Mutations in a nanobody against the antitoxin ParD

The target is the Pseudomonas antitoxin ParD, or possibly one domain of it: MVDRVSYDVDDMRQQLSERLDQAVQAVQSRQSSGQDIPEAMHERLIRIRSMQATLEQGLDISPEMESFLAWEKQHGLVE

The binder starts as this nanobody of 121 residues: DVQLVESGGGLVQPGGSLRLSCAASGFTSSIFLMGWFRQAPGKEREFIGSIEIEFNLLFYAVSEKGRFTISRDNSKNTLYLQMNSLRPEDTAVYYCAADTPSNTRRTYDYWGQGTLVTVSS

Computed backbone of the complex, before any changes:
């Protein structure tokens, strides 16, 4: 029995790519202005890249994505 | 076939400086992160800092602010750790680590064998 995913894989790939771009830009902005980089911003990049790798192996990322979005909000990394 | 080899460790007096090197070889795919860690006897392994390879984004542990600098030589595939103002509590085995894209949330899948730094009078 194969578990079904709740998302279009191509759409999810695009969403993860856009999220990664946002995360990179946030870090670049702080580095260019001499600001410290919070540990949460480092972890954010790691978690996005982990989900991208999971997605490209054909695995369901829904639980990781839900946890990530809540975690991002808790750490003030998004509105 | 993948190797990370640290070098540059040794004995140094308090207040001194050392530069550690990590030579990476055998990687056939993109490295995402390269980083430095250390482990003193009886302590948990401690993150020092890392560089994200594509955009050269530098990350440092808060505790290492100002004394340690990470840099990379793209032409030699070598990661460096410049350590200044060394203290006896910096005595540890220093490890280089690399992360490539994978489906695990755990980072840094590749590790060197370490190089010992001893800071002592």
């Amino acid at each position: 029995m194969v578990d079904r995913v709740s998302y279009d894989v191509d759409d999810m790939r695009q969403q993860l790519s856009e999220r990664l771009d946002q995360a990179v830009q946030a870090v670049q902005s702080r580095q260019s202005s001499g600001q410290d980089i919070p540990e949460a911003m480092h972890e954010r990049l790691i978690r996005i890249r982990s989900m991208q790798a999971t997605l490209e192996q054909g695995l369901d990322i829904s639980p990781e994505m839900e946890s990530f979005l809540a975690w991002e909000k808790q750490h003030g990394l998004v509105e | 076939d993948v190797q990370l080899v640290e070098s540059g460790g040794g004995l140094v007096q308090p207040g001194g400086s050392l530069r550690l090197s990590c030579a990476a070889s055998g990687f056939t795919s993109s490295i995402f992160l390269m980083g430095w860690f250390r482990q003193a006897p009886g302590k948990e392994r401690e993150f020092i800092g890392s560089i994200e390879i594509e955009f050269n984004l530098l990350f440092y542990a808060v505790s290492e602010k100002g004394r340690f600098t990470i840099s990379r030589d793209n032409s030699k595939n070598t990661l460096y750790l410049q350590m200044n103002s060394l203290r006896p509590e910096d005595t540890a085995v220093y490890y280089c680590a690399a992360d490539t894209p994978s489906n695990t949330r755990r980072t840094y899948d590749y590790w060197g064998q370490g190089t010992l730094v001893t800071v002592s009078s």

Both chains are numbered sequentially, without an antibody scheme. The site is mostly helical. The nanobody's CDR2 loop covers a hydrophobic patch around target V24, V27 and L45, its framework meets target H42, CDR1 lies over target I46 and R49, and CDR3 reaches target S50, T54 and Q57. Every structure and effect described here comes from computer prediction rather than measurement.

1. Binder F59, in CDR2, rests among target V27, I37, H42 and L45. Does F59G confer improved recognition of the target? No, predicted recognition worsens. The variant cannot be placed reliably, so its contacts are unknown, but removing the ring probably leaves this largely hydrophobic patch unfilled. The starting design remains the running best.

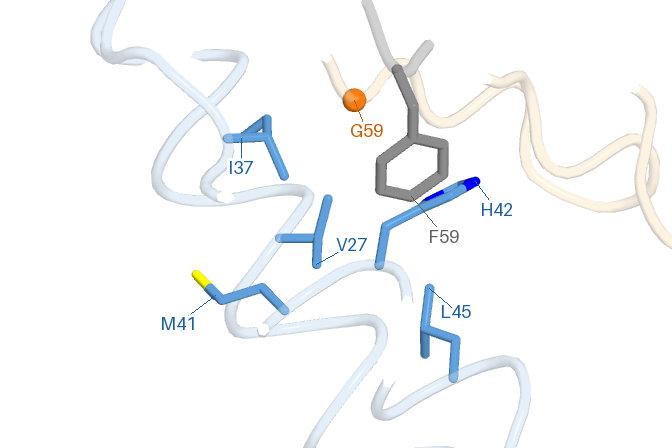
F59G beside target V27, I37, M41, H42 and L45, with the old side chain gray, the new residue orange and target residues blue. Throughout, dashed lines are the polar contacts of just the one model drawn; a bond that most other predictions lack is treated as absent in the text.

2. Its neighbor L58 makes a backbone hydrogen bond to target Q31. Does binding survive L58K intact? Yes, it is predicted to be essentially intact. Lysine keeps the bond, presumably because a backbone contact asks little of the side chain, although binder N103 leaves target L59. The mutation is not carried forward.

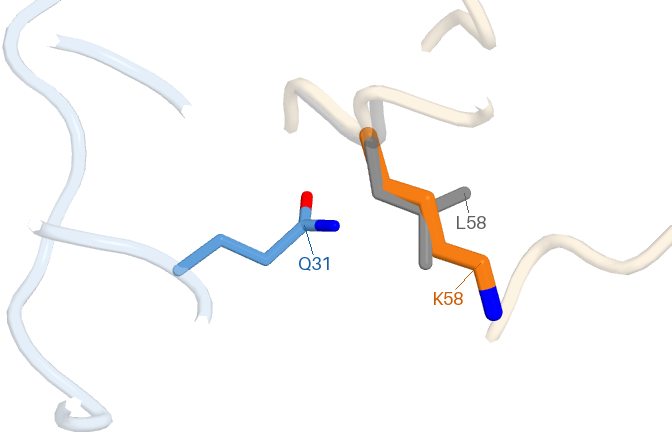
L58K with target Q31.

3. In CDR3, P101 only grazes target R49 and A53. Will P101N let the binder engage the target more strongly? Yes, more strongly in the prediction, and this variant becomes the running best. Asparagine lies against target R49 and hydrogen bonds to its backbone, which proline, having no donor, could not do in the same way. That gain seems to outweigh contacts lost with target L45, T54 and Q57.

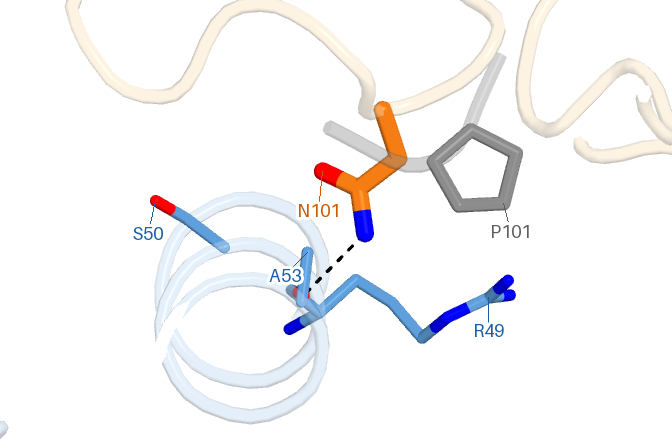
P101N with target R49, S50 and A53.

4. F55, in CDR2, leans on target V24. Does F55M improve recognition? No, modelled recognition is about the same, and F55 stays. Methionine reaches target V24 and Q28, while the binder shifts, gaining contact with target L20 and losing contacts with I46. These exchanges may roughly cancel.

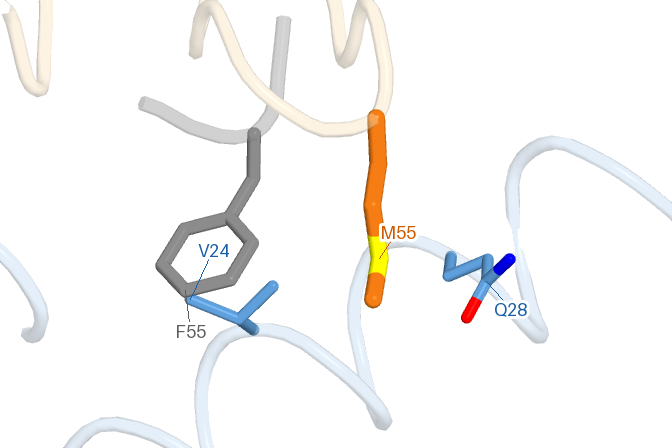
F55M with target V24 and Q28.

5. Nearby, binder L57 covers target V24 and V27. Does binding come through L57S intact? No, it is predicted to weaken, so leucine stays. Serine only skims target V27, Q28 and Q31, and the binder shifts, with CDR1 leaving target I46. A small polar group is probably a poor cover for two valines.

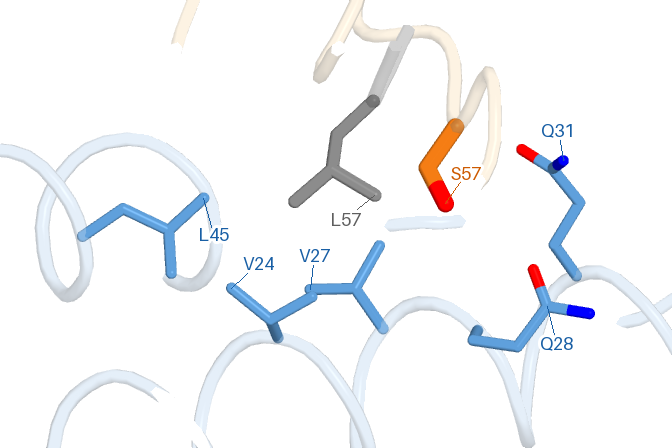
L57S with target V24, V27, Q28, Q31 and L45.

6. N56, also in CDR2, makes only glancing contact with target Q31. Will N56G give stronger engagement? No, computed engagement is weaker, and the mutation is dropped. Glycine has the same faint contact, so the contacts do not explain the loss. Extra flexibility in the loop is one possibility.

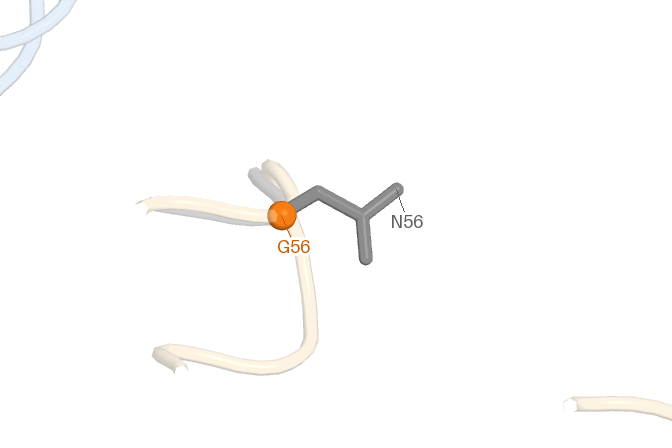
N56G, with no target residue near enough to draw.

7. Back at binder F55, over target V24, F55Y adds a hydroxyl to the ring. Does it confer better recognition? No, predicted recognition is essentially unaffected. Tyrosine still covers the valine, which may be enough here, though binder E52 loses its salt bridge with target R49. The running best is unchanged.

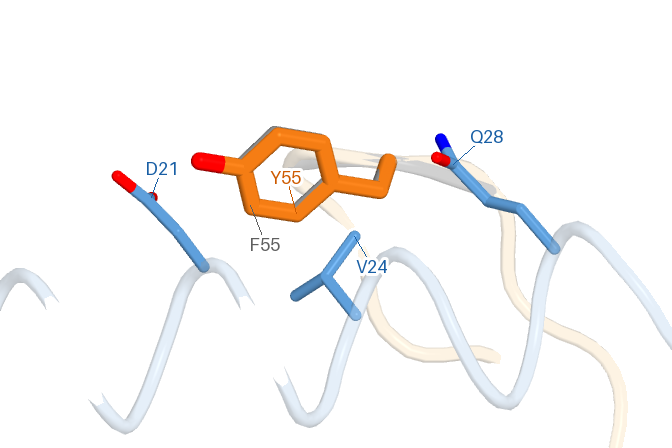
F55Y with target D21, V24 and Q28.

8. F32, in CDR1, sits against target I46 and R49. Does binding survive F32Q? Yes, modelled binding holds about level. Glutamine merely brushes target R49, suggesting that the ring contributes little in this design. With no gain, F32 is retained.

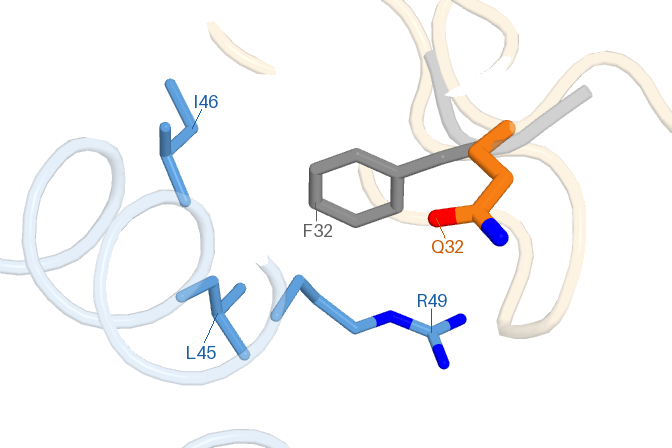
F32Q with target L45, I46 and R49.

9. R106, in CDR3, has no lasting contact with the target. Will R106G let the binder engage more strongly? Yes, it is predicted to, and it joins P101N in the running best. Glycine makes a backbone hydrogen bond to target S50, and binder D99 replaces E52 as the salt-bridge partner of target R49. Binder F32 also trades target I46 for L45. Removing a bulky, charged side chain plausibly lets the loop settle against the helix.

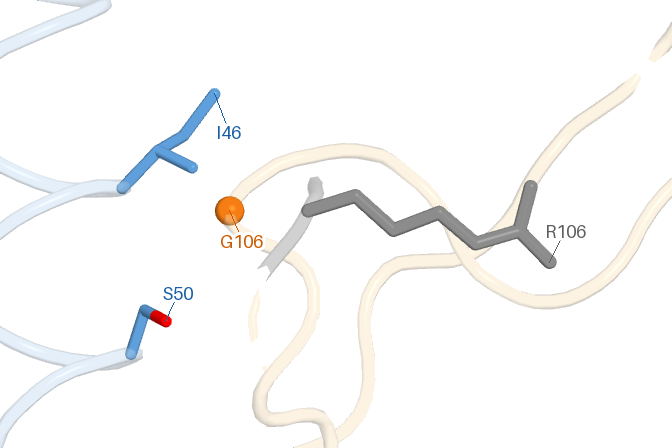
R106G with target I46 and S50, the old binder overlaid on the new pose.

10. Binder T104 nestles against target A53 and T54 and makes a backbone hydrogen bond to target S50. Does T104L improve recognition? No, predicted recognition worsens sharply, and threonine stays. Leucine finds no stable contact, and binder D99 and T100 lose their bonds to target R49, which pairs with binder E52 and E54 instead. The larger side chain probably does not fit so close to the helix.

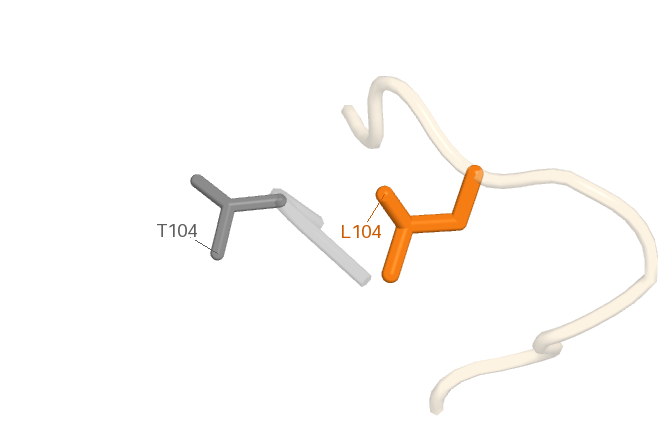
T104L, the old binder overlaid on the new pose, with no target residue near enough to draw.

11. In the same loop, T100 makes a backbone hydrogen bond to target R49. Does binding survive T100W intact? No, it weakens in the prediction, and the variant is set aside. Tryptophan scarcely reaches that arginine, and the backbone bonds to it from binder positions 100 and 103 both disappear. Its bulk may displace the loop, at a cost that new contacts elsewhere do not repay.

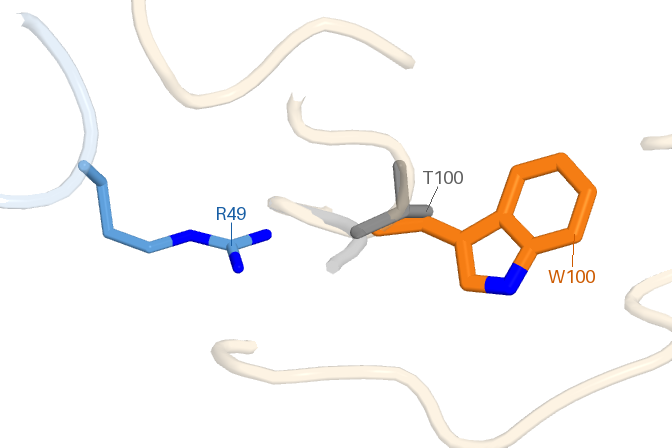
T100W with target R49, the old binder overlaid on the new pose.

12. Binder F55 still lies on target V24. Will F55Y strengthen engagement now that R106G is present? No, modelled engagement is weaker, so phenylalanine stays. Tyrosine keeps the valine contact, and the contacts offer no explanation. A mutation that is neutral in one design can be costly in a close relative.

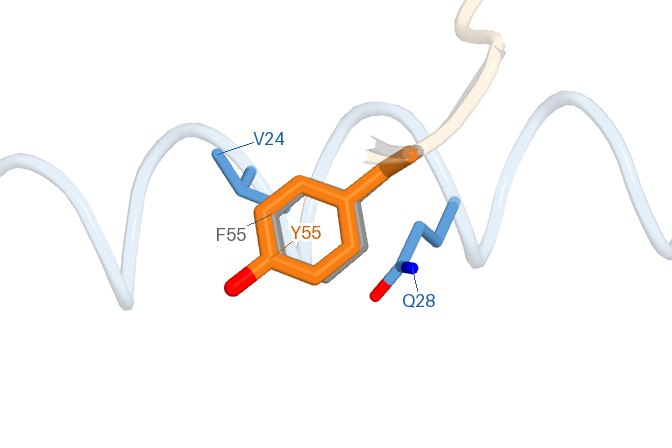
F55Y with target V24 and Q28.

13. Binder N56 still only grazes target Q31. Does N56G improve recognition in this newer background? No, predicted recognition is far worse, and asparagine stays. The faint contact persists, while binder Y108 loses touch with target H42. That hardly accounts for so large a drop, but both glycine variants suggest that N56 helps shape CDR2.

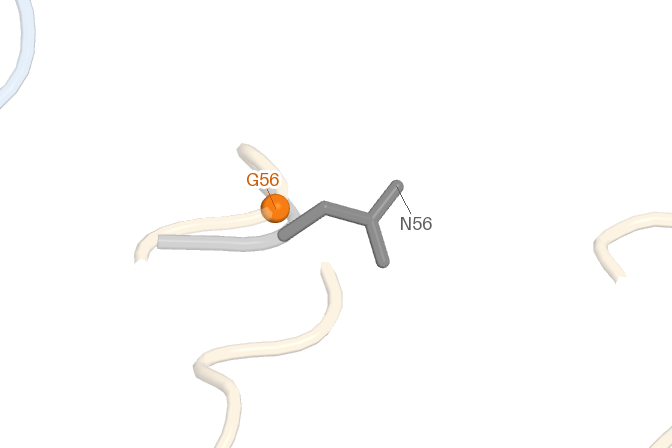
N56G, with no target residue within drawing distance.

14. Binder F32 now rests on target L45 and R49. Does binding withstand F32S? No, it is expected to weaken, and F32 is kept. Serine hardly reaches target R49, which exchanges its bonds to binder D99, T100 and N103 for salt bridges with E52 and E54. Since glutamine is tolerated in the earlier design, either serine is too small or the ring may matter more after R106G.

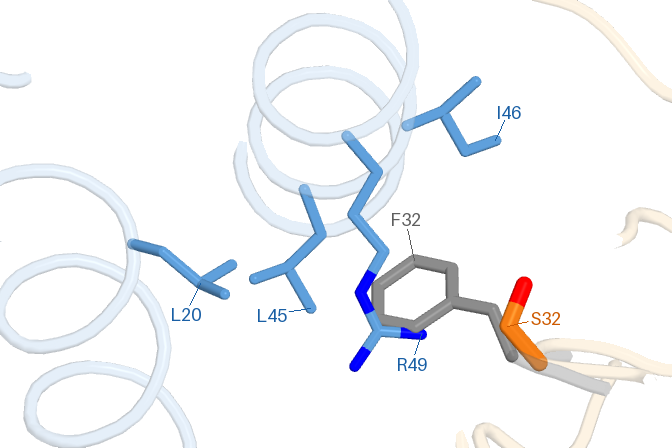
F32S with target L20, L45, I46 and R49.

15. D99, in CDR3, lies against target R49 and forms a salt bridge with it. Will D99I let the binder engage more strongly? Yes, computed engagement is stronger, and the mutation enters the running best. Isoleucine only lightly meets target I46, but binder F32 regains that residue and N101 gains a hydrogen bond to target R49, while the backbone bonds from binder T100 and N103 go. The benefit may be indirect, with a nonpolar side chain helping its neighbors settle around the target's isoleucine.

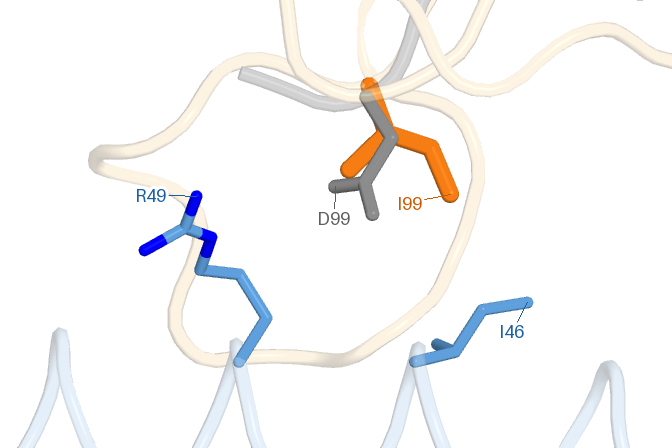
D99I with target I46 and R49.

16. Binder L57 continues to cover target V24 and V27. Does L57Y confer improved recognition? No, modelled recognition falls steeply, and leucine is retained. Tyrosine meets target V24 and Q28 but gives up V27, while binder F55 loses target V24 and F59 loses target I37. Taken with L57S, this suggests a space suited to a medium-sized aliphatic side chain.

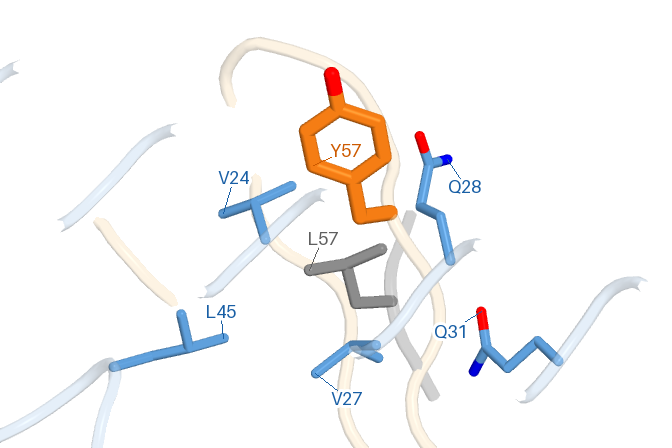
L57Y with target V24, V27, Q28, Q31 and L45.

17. Binder L58 still holds target Q31 through a backbone hydrogen bond. Does binding survive L58T intact? Yes, predicted binding is about the same, and the running best stands. Threonine preserves the bond as lysine does, again suggesting that the side chain matters little.

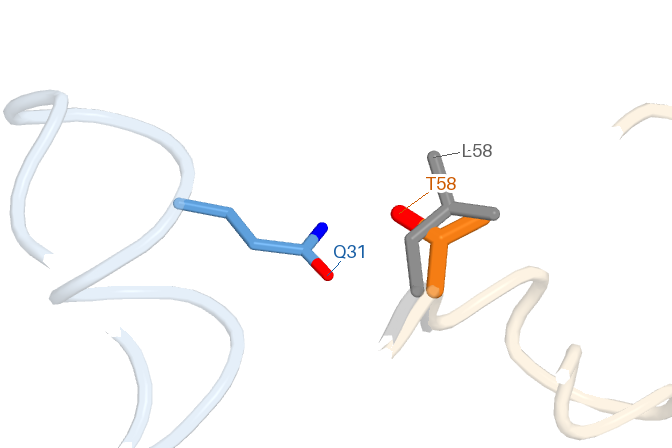
L58T with target Q31.

18. N103, in CDR3, now sits at the fringe of target R49, S50 and A53. Will N103Y make the binder engage more strongly? No, less strongly in the prediction, so asparagine stays. Tyrosine only skims target S50 and A53, adding bulk without firm contact. The contacts give no clear reason for the loss.

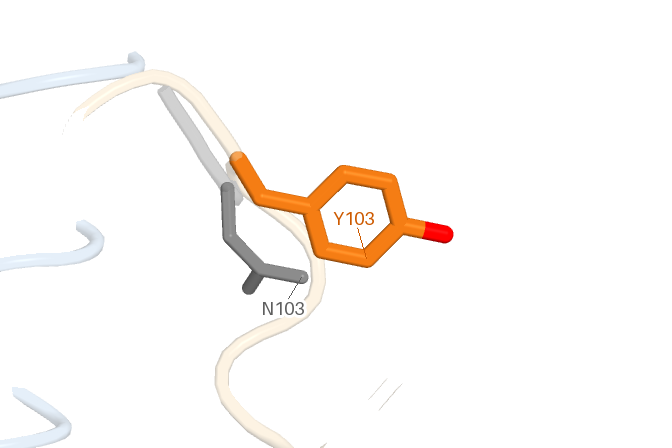
N103Y, with no target residue close enough to show.

The best design overall carries P101N, R106G and D99I, and is predicted to bind far better than the start, with a confidently modelled interface: DVQLVESGGGLVQPGGSLRLSCAASGFTSSIFLMGWFRQAPGKEREFIGSIEIEFNLLFYAVSEKGRFTISRDNSKNTLYLQMNSLRPEDTAVYYCAAITNSNTRGTYDYWGQGTLVTVSS

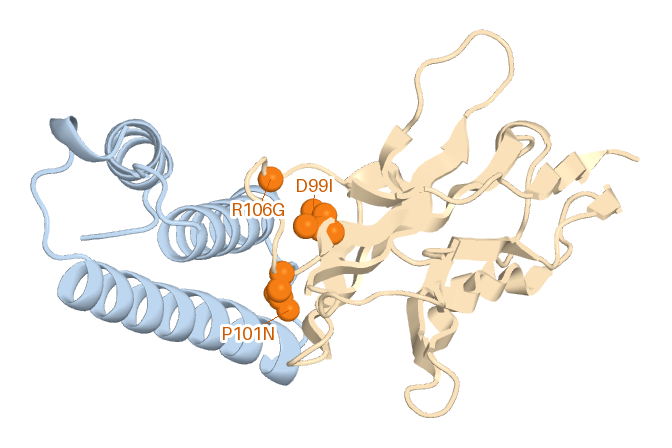
The whole final complex, with the target pale blue, the binder pale orange and the side chains that differ from the start as orange spheres.

What, then, does ParD want from a binder? The predictions favor a well-fitted hydrophobic face on CDR2: F55 on target V24, L57 across target V24 and V27, and F59 among target V27, I37, H42 and L45. Binder F32 and L33 extend that face over target I46, while binder F47 and S50 meet target H42, although of these four only F32 is varied. Binder positions 56 and 58 hold target Q31 through backbone bonds. Position 58 accepts lysine or threonine, whereas 56 prefers asparagine to glycine.

In CDR3, the predictions favor nonpolar isoleucine at 99, even at the price of that position's salt bridge, and asparagine at 101 to hydrogen bond with target R49, which also pairs with binder E54. They favor compact residues along the helix, with threonine at 104 against target A53 and T54, and glycine at 106. They disfavor bulky replacements at binder positions 100, 103 and 104, serine or tyrosine at 57, and glycine at 56 or 59. In the design carrying P101N and R106G, they also disfavor serine at 32 and tyrosine at 55.